# Mutating an antibody Fv against a Paenibacillus DUF2573 protein

The antibody covered a largely helical surface of a DUF2573 domain-containing protein from Paenibacillus. The site included a charged helix near the N-terminus, the loop and helix following it, and a C-terminal helix ending in an acidic tail. The structures and binding effects described here, however plausible, were computed rather than measured.

Target sequence: MTDNLSASFDALLEKYADLLTGHTDTATVEKVKMWALYNHMHKTMPNLTRHWNNANPEGKAAVRALFEEIKQMNEAHRANEGDEQ

Starting Fv: VH: QVQLQESGPGLVKPSETLSLTCTVSGGSVNNRISSWIRQPPGKGLEWIGYIYPRIRTYYNPSLKSRVTISVDTAKNQFSLNLNSVTAADTAVYYCAREGNNRGSDGGSSRYLGVWGQGTPVTVSS VL: DIVMTQSPLSLPVTPGEPASMSCRSSQSVQLSDGRNFLDWYLQKPGQSPQLLIYLASNRASGVSDRFSGSGSGTNFTLKISRVEAEDVGVYYCMQNLEPPYTFGPGTKVDIK

Folding the sequences together gives this model.
């Protein structure tokens, strides 16, 4: 049985966000998508992201805040190794 | 074993600010979601909001920005401020702590695992 | 906001008999991996609520196997196989898929 790629990829992203941050609400999943995509663009095309940052200081600040938020969520999630219930 | 205890004044005048504190023992407020829930007399439960320290807060839109939830990590406490109270805000106020039980695939849950005893608050002139 | 409803609102029971109650949500609380973000809480008279069931069907630690939860998507059921006097109280369902988290109005279980 083959799911539509878009739908199955959305499910993959939800799972990724869950394992990374412990959260699956719509806002968190969107932040994880943006974070992952930006990270990939910076690794593969650093001149693009550097130029964009220089031309877009508000965007640069927003990306910095996004990376800090995901980092903090990941660290909190990892520190909270699950409770038994 | 984590325990939660609400504290604060039981009587608040209309138009003033209701301020409550929840003291956490046996566990840290850091890295955990802490929540406030209330229950008007003879009625059901209403989720007020939560704080995820250093990360975010989320408030029930029904309280329309009257609510602020904050944390004091040094005292291991989190707090509720509700501005401009009316008789409709008369309720028992509960603090709660989110648990986390991971499934075999590592998936999370978001249940309210530990609750305080509740503190009654009356809004009256 | 996801609106939660419960039926019946009042459920008179006789000790030793089974009991069943329903919870519905205005939209699905099921995530794409099949997990249902629906909890059940019991508030005994004069006490704070306590967790009974999380993720629709998992009993919390220390909860009697007389309690079982089932359902998916928008429709959920809590069953008590044999009611005991200590089961009296108000049963709330709550969704925690999306903030704001929301409770149902409760089902009050009481002895006839």
């Amino acid at each position: 049985m083959t799911d539509n790629l878009s739908a199955s990829f959305d499910a993959l992203l939800e799972k990724y966000a869950d394992l990374l941050t412990g959260h699956t609400d719509t806002a968190t999943v969107e932040k994880v998508k943006m974070w992952a995509l930006y990270n990939h663009m910076h690794k593969t095309m650093p001149n693009l992201t550097r130029h964009w940052n220089n031309a877009n200081p508000e965007g640069k600040a927003a990306v910095r805040a996004l990376f800090e938020e995901i980092k903090q969520m990941n660290e909190a999630h990892r520190a909270n190794e699950g409770d038994e219930q | 074993q984590v325990q939660l205890q609400e504290s604060g004044p039981g009587l608040v005048k209309p138009s003033e600010t209701l301020s409550l504190t929840c003291t956490v023992s046996g566990g840290s407020v850091n890295n955990r979601i802490s929540s406030w829930i209330r229950q008007p007399p003879g009625k059901g439960l209403e989720w007020i909001g939560y704080i995820y320290p250093r990360i975010r807060t989320y408030y029930n839109p029904s309280l329309k920005s009257r609510v602020t939830i904050s944390v004091d990590t040094a005292k291991n406490q989190f707090s509720l401020n509700l501005n401009s109270v009316t008789a409709a805000d008369t309720a028992v106020y509960y603090c709660a702590r989110e648990g986390n039980n991971r499934g075999s695939d590592g998936g999370s849950s978001r249940y309210l695992g530990v609750w305080g005893q509740g503190t009654p608050v009356t809004v009256s002139s | 906001d996801i609106v939660m409803t419960q039926s019946p609102l009042s459920l008179p029971v006789t000790p030793g008999e089974p009991a069943s109650m329903s919870c519905r949500s205005s939209q699905s609380v099921q995530l794409s991996d099949g997990r249902n973000f629906l909890d059940w809480y019991l508030q005994k008279p004069g006490q704070s609520p306590q967790l009974l069931i999380y993720l629709a069907s998992n009993r919390a630690s220390g909860v009697s196997d007389r309690f079982s939860g089932s359902g998916s998507g928008t429709n959920f059921t809590l069953k008590i196989s044999r009611v005991e006097a200590e089961d009296v109280g108000v049963y709330y369902c709550m969704q925690n898929l999306e903030p704001p988290y929301t409770f149902g109005p409760g089902t009050k279980v009481d002895i006839k």

Binder residues are marked HC (heavy chain) or LC (light chain), and unmarked residues belong to the target. Numbering is sequential along each chain. Each variant was made from, and compared with, the best design so far, called the working design.

## HC I55G and LC D33Y

HC Ile55 in CDR-H2 rested against Gln72 and Met73, while LC Asp33 in CDR-L1 formed a salt bridge with Lys15, close to Asp18. The predicted effect on binding was a large loss. The variant could not be placed reliably on the target, perhaps because it gave up both hydrophobic packing and a charge pair.

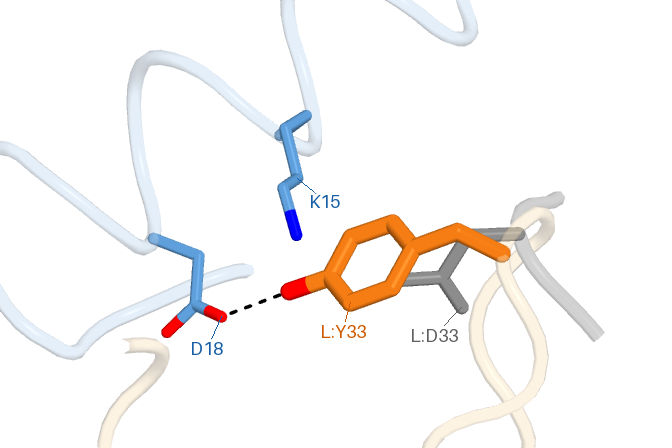
LC D33Y beside Lys15 and Asp18, with the old side chain gray, the new one orange and target residues blue. Dashes in these pictures mark polar contacts in a single prediction; the discussion ignores those that don't recur across predictions.

## HC S108R and LC R35W

HC Ser108 in CDR-H3 hydrogen-bonded to Asp18 and touched Gly22, and LC Arg35 in CDR-L1 paired with the same aspartate. Under this variant, interaction was predicted to be strongly disfavoured. No dependable complex emerged. Bulkier residues may have disrupted the polar network around Asp18.

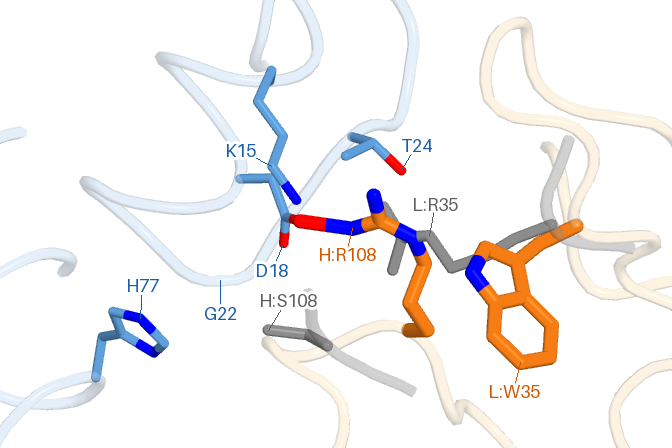
HC S108R and LC R35W near Lys15, Asp18 and Gly22.

## HC R102S and HC S108R

HC Arg102 in CDR-H3 hydrogen-bonded to His77 and paired with Glu81, while HC Ser108 met Asp18 and Gly22. Replacing both greatly worsened predicted binding. The binding geometry became uncertain, as it had with HC S108R before, hinting that arginine fitted poorly there.

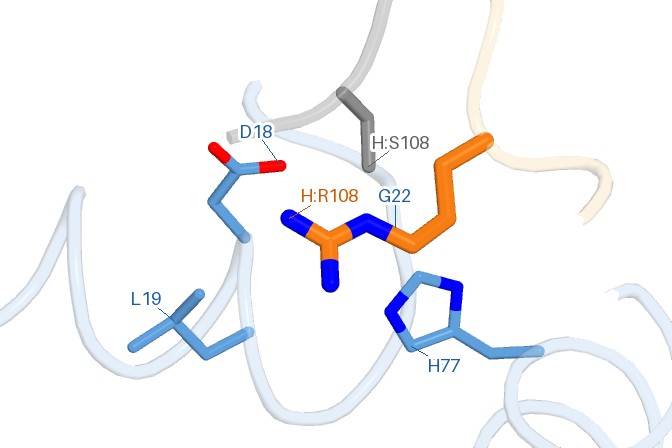
HC S108R overlaid on the earlier pose, near Asp18, Gly22 and His77.

## HC N31T and HC I55G

HC Asn31 in CDR-H1 lay against Ala76 and Ala79, its backbone bonded to Asn80. HC Ile55 covered Gln72 and Met73 on the same helix. The computed result was a large loss, with no trustworthy placement. Glycine plausibly left that patch uncovered, although its effect was not isolated.

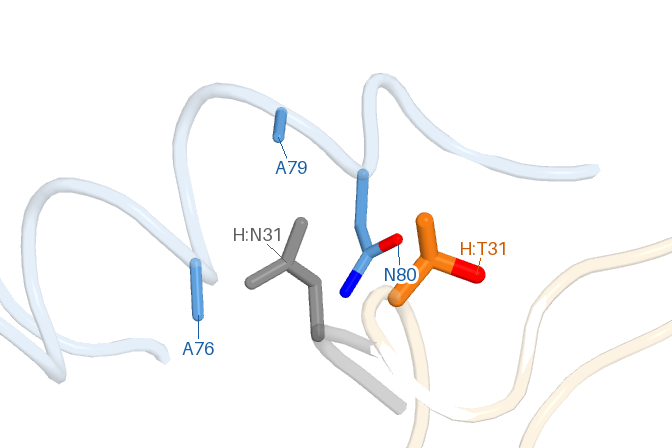
HC N31T overlaid on the earlier pose, beside Ala76, Ala79 and Asn80.

## HC S108T and LC F37N

HC Ser108 engaged Asp18 and Gly22, whereas LC Phe37 in CDR-L1 only grazed Thr24. Under this variant, interaction was predicted to be favoured, and both mutations entered the working design.

HC Thr108 exchanged the Asp18 bonds for a hydrogen bond to the Gly22 backbone and packing against His77. LC Asn37 remained peripheral, and LC Ser32 gained a backbone bond to Glu14. Threonine may have suited the site by adding a methyl while keeping a hydroxyl, but either mutation could have been responsible.

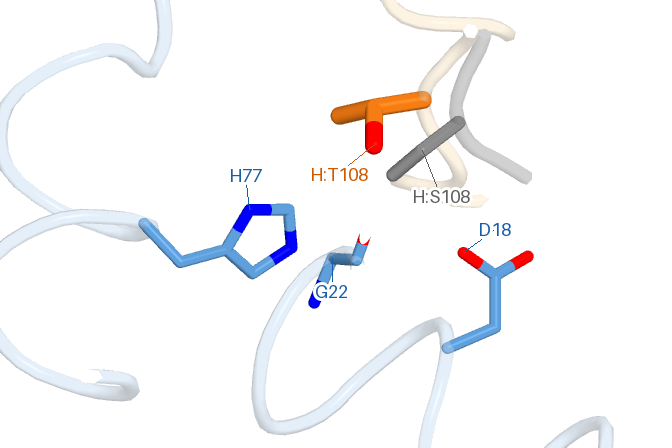
HC S108T among Asp18, Gly22 and His77.

## HC N31W and HC I33R

In CDR-H1, HC Asn31 contacted Ala76, Ala79 and Asn80, and HC Ile33 brushed His23. This pair of mutations worsened modelled binding.

The tryptophan spread over Glu75, Ala76 and Ala79, and the arginine leaned on His23. However, hydrogen bonds to Asn80, Gln72 and Gly22 disappeared, while HC Thr108 gained one to Asp18. The extra packing apparently did not repay the polar losses.

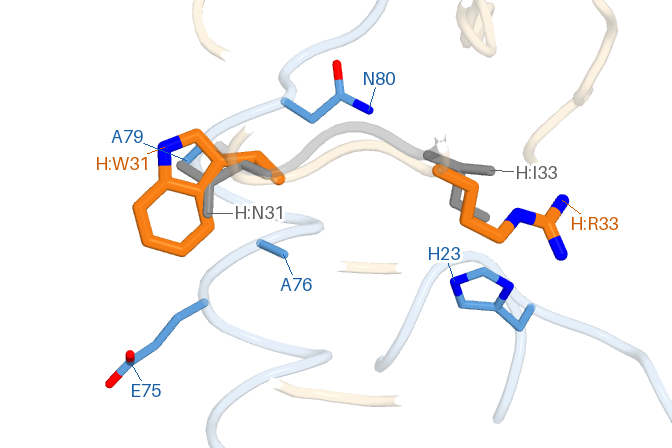
HC N31W and HC I33R with His23, Glu75, Ala76, Ala79 and Asn80.

## HC Y52V and LC L97A

HC Tyr52 in CDR-H2 nestled against His23, Met73 and Ala76, while LC Leu97 in CDR-L3 scarcely reached Asp25. The prediction was a large loss of binding. No reliable structure was available to explain it, though the short, β-branched valine may have fitted poorly.

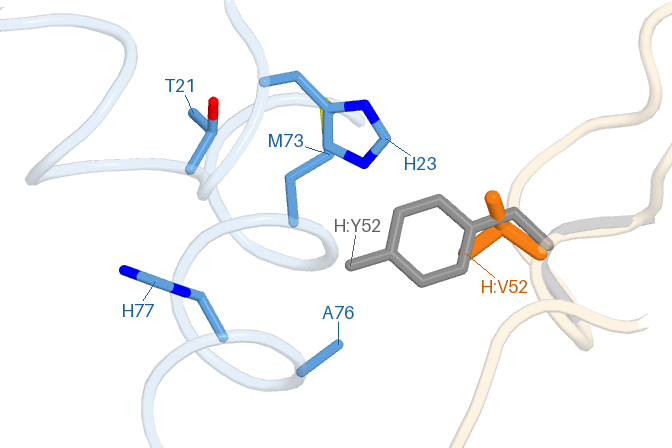
HC Y52V overlaid on the earlier pose, near His23, Met73 and Ala76.

## HC R54T and HC R102P

HC Arg54 in CDR-H2 hydrogen-bonded to Gln72, and HC Arg102 now contacted His77, Asn80 and Glu81. With both replaced, interaction was computed to be strongly disfavoured. The Fv found no convincing position. Proline restricts the backbone and might have distorted CDR-H3.

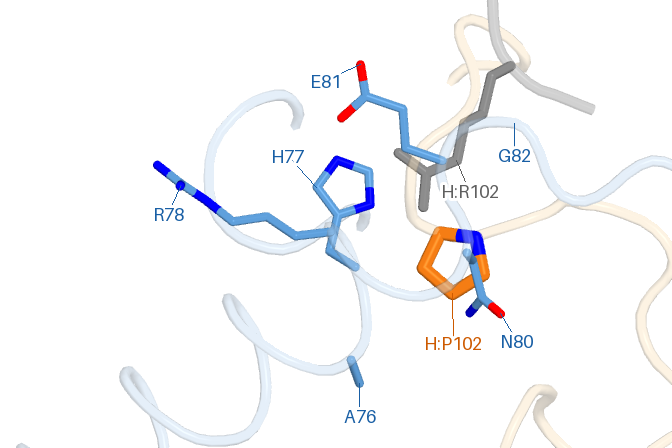
HC R102P overlaid on the earlier pose, near His77, Asn80 and Glu81.

## HC R54N and HC N101R

HC Arg54 bonded to Gln72, while HC Asn101 in CDR-H3 had no persistent contact at this stage. The two mutations improved predicted binding and were carried forward.

HC Asn54 merely skimmed Gln72, but HC Arg101 hydrogen-bonded to Gln85 and the Glu84 backbone, and HC Asn100 gained backbone bonds to Asp83. A long, positive side chain probably suited the acidic tail well enough to outweigh the lost Gln72 bond.

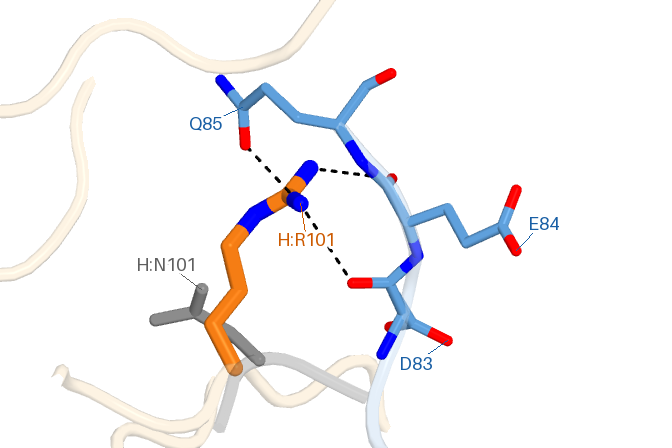
HC N101R beside Asp83, Glu84 and Gln85.

## HC G107E and HC T108N

HC Gly107 in CDR-H3 lightly touched Lys15, Asp18 and Leu19. HC Thr108 now sat against Gly22, its backbone bonded to Asp18. The modelled outcome was a large loss.

Neither new residue made firm contact, and hydrogen bonds to Asp83 and Gln85 were lost. A carboxylate near Asp18, or the loss of glycine's flexibility, may have shifted the loop.

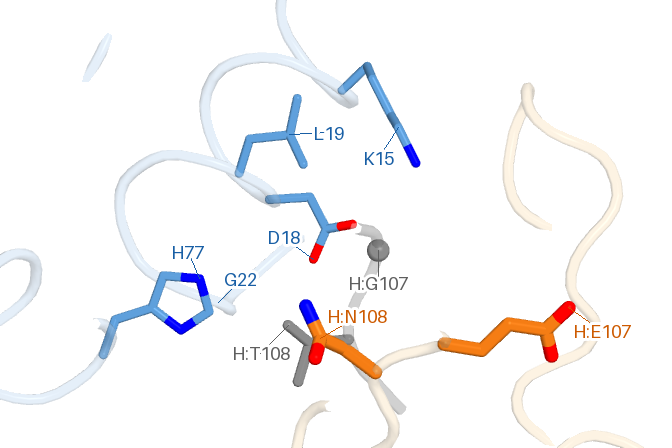
HC G107E and HC T108N near Lys15, Asp18, Leu19 and Gly22.

## HC N31V and HC N100R

HC Asn31 contacted Ala76 and Asn80, and HC Asn100 held Asp83 through backbone hydrogen bonds. Under this variant, predicted interaction was essentially unaffected, so the working design stood.

The valine made no lasting contact, and the arginine only grazed Asn80 and Glu84. HC Arg32 moved its salt bridge from Asp83 to Glu84, where HC Arg97 added another, possibly balancing the losses.

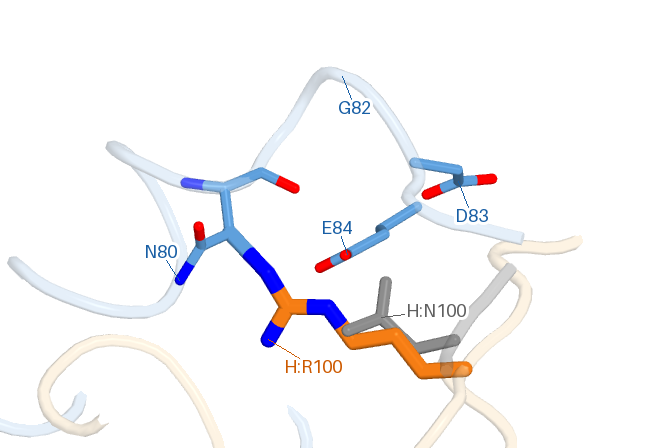
HC N100R near Asn80, Asp83 and Glu84.

## HC D105G and LC L31W

HC Asp105 in CDR-H3 formed a salt bridge with Lys15, while LC Leu31 in CDR-L1 lay against Glu14 and Thr24. Mutating them sharply worsened computed binding and left the complex ill-defined. The missing charge, crowding by tryptophan, or both could have been the cause.

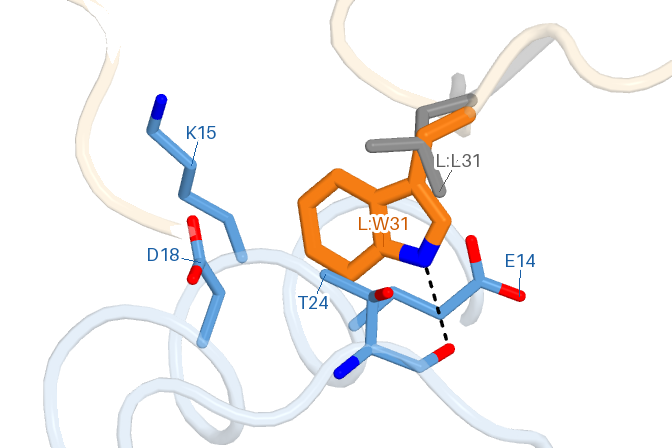
LC L31W among Glu14, Lys15, Asp18 and Thr24.

## HC R101S and LC D33S

HC Arg101 engaged Glu84 and Gln85, and LC Asp33 paired with Lys15. The predicted result was a large loss.

HC Ser101 had no stable partner, LC Ser33 made only a backbone bond to Glu14, and HC Asn100 released Asp83. Despite some new contacts elsewhere, short neutral serines seemed poor substitutes for complementary charges.

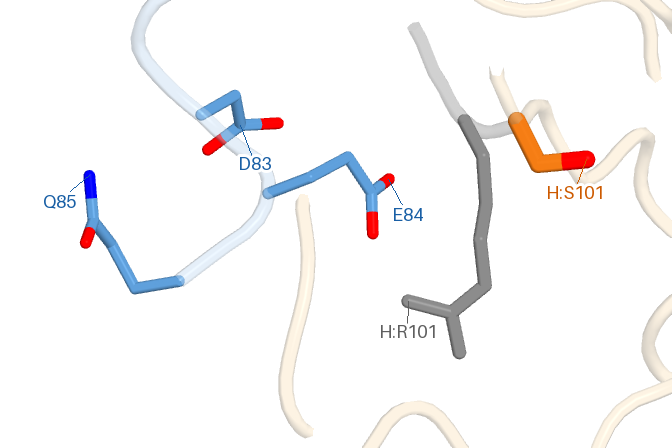
HC R101S beside Asp83, Glu84 and Gln85.

## HC Y52L and HC N100L

HC Tyr52 touched His23, Met73 and Ala76, while the HC Asn100 backbone bonded to Asp83. With leucine at both positions, interaction was predicted to be favoured, and the variant became the working design.

HC Leu52 hardly reached His23, so the aromatic packing was dispensable in this setting. HC Leu100 rested on Asn80 and made a main-chain hydrogen bond with Gln85, while HC Arg101 settled against Glu84. A better fit to the tail was the likelier source of the gain.

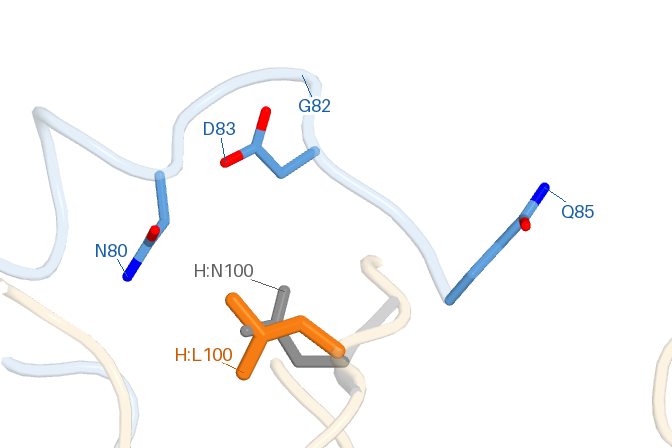
HC N100L near Asn80, Asp83 and Gln85.

## HC I55V and LC R35F

HC Ile55 covered Gln72 and Met73, and LC Arg35 paired with Asp18, close to the like charge of Lys15. These mutations greatly worsened modelled binding.

Valine retained Gln72 but lost Met73, and phenylalanine only brushed Lys15. The Asp18 salt bridge vanished, as did that between HC Asp105 and Lys15, suggesting that these charge pairs supported one another.

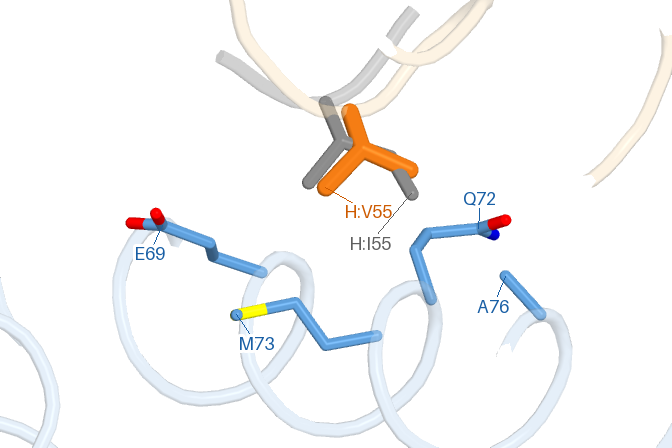
HC I55V near Glu69, Gln72, Met73 and Ala76.

## HC R102T and LC E98Y

HC Arg102 by now only skimmed His77 and Glu81, whereas LC Glu98 in CDR-L3 lay against Asp25 and hydrogen-bonded to Thr26. The computed effect was a large loss, with no credible docking. Tyrosine probably could not reproduce the glutamate's bonds, although every variant replacing HC Arg102 had also fared badly.

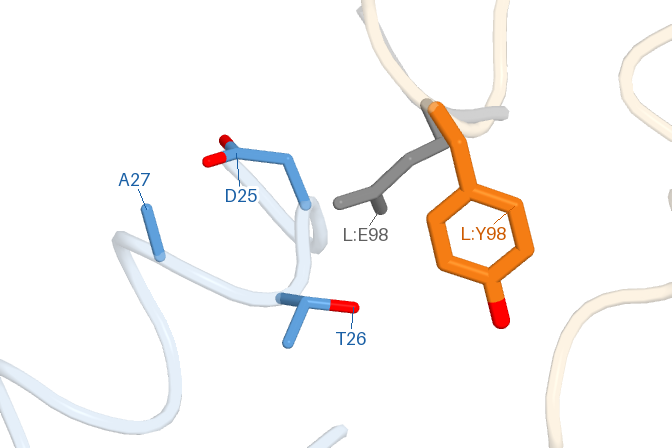
LC E98Y overlaid on the earlier pose, beside Asp25, Thr26 and Ala27.

## HC L52K and HC T108K

HC Leu52 lay at the edge of His23, and HC Thr108 contacted Asp18 and Gly22. Under this variant, interaction was predicted to be strongly disfavoured. Its orientation was unresolved, but long, charged lysines may have been hard to accommodate beside this target loop.

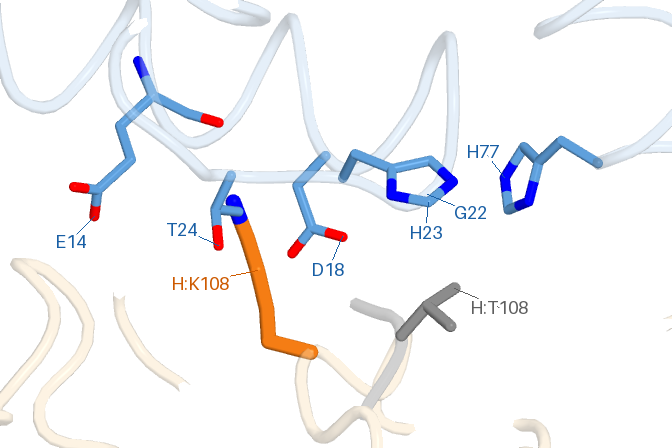
HC T108K overlaid on the earlier pose, near Asp18, Gly22 and His23.

## The final design

The best design carried HC Y52L, HC R54N, HC N100L, HC N101R, HC S108T and LC F37N. It was predicted to bind far better than the starting Fv, with a confidently modelled interface.

Final Fv: VH: QVQLQESGPGLVKPSETLSLTCTVSGGSVNNRISSWIRQPPGKGLEWIGYILPNIRTYYNPSLKSRVTISVDTAKNQFSLNLNSVTAADTAVYYCAREGLRRGSDGGTSRYLGVWGQGTPVTVSS VL: DIVMTQSPLSLPVTPGEPASMSCRSSQSVQLSDGRNNLDWYLQKPGQSPQLLIYLASNRASGVSDRFSGSGSGTNFTLKISRVEAEDVGVYYCMQNLEPPYTFGPGTKVDIK

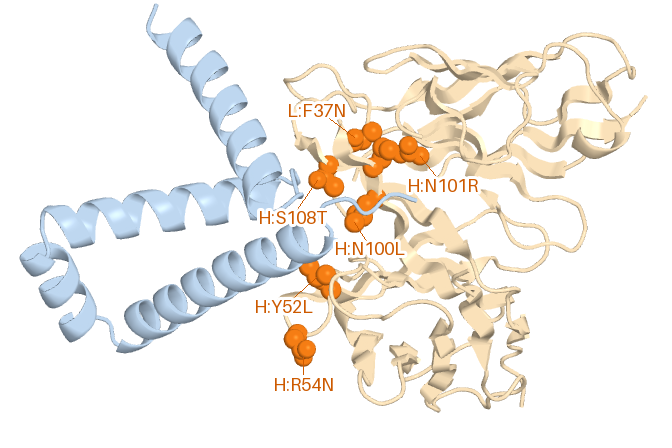
The final complex, with the target pale blue, the binder pale orange and mutated side chains as orange spheres.

## What the predictions favoured

Because mutations came in pairs, individual preferences remained inferences. At Lys15 and Asp18, the predictions favoured keeping the complementary charges of HC Asp105, LC Asp33 and LC Arg35, with a small hydroxyl residue, HC Thr108, beside Gly22. Towards the acidic tail, they favoured hydrophobic HC Leu100 against Asn80 and positive HC Arg101 against Glu84.

They also supported keeping HC Ile55 on Met73, LC Leu31 on Thr24, LC Glu98 at Thr26, and HC Arg102, whose faint final contacts did not explain its apparent value. HC Arg32, HC Arg56 and HC Arg110 supplied further polar contacts but were never varied.

The predictions argued against removing the charge pairs at Lys15 and Asp18, shortening HC Ile55, putting long cationic side chains at HC position 108, or gaining bulk at the expense of hydrogen bonds.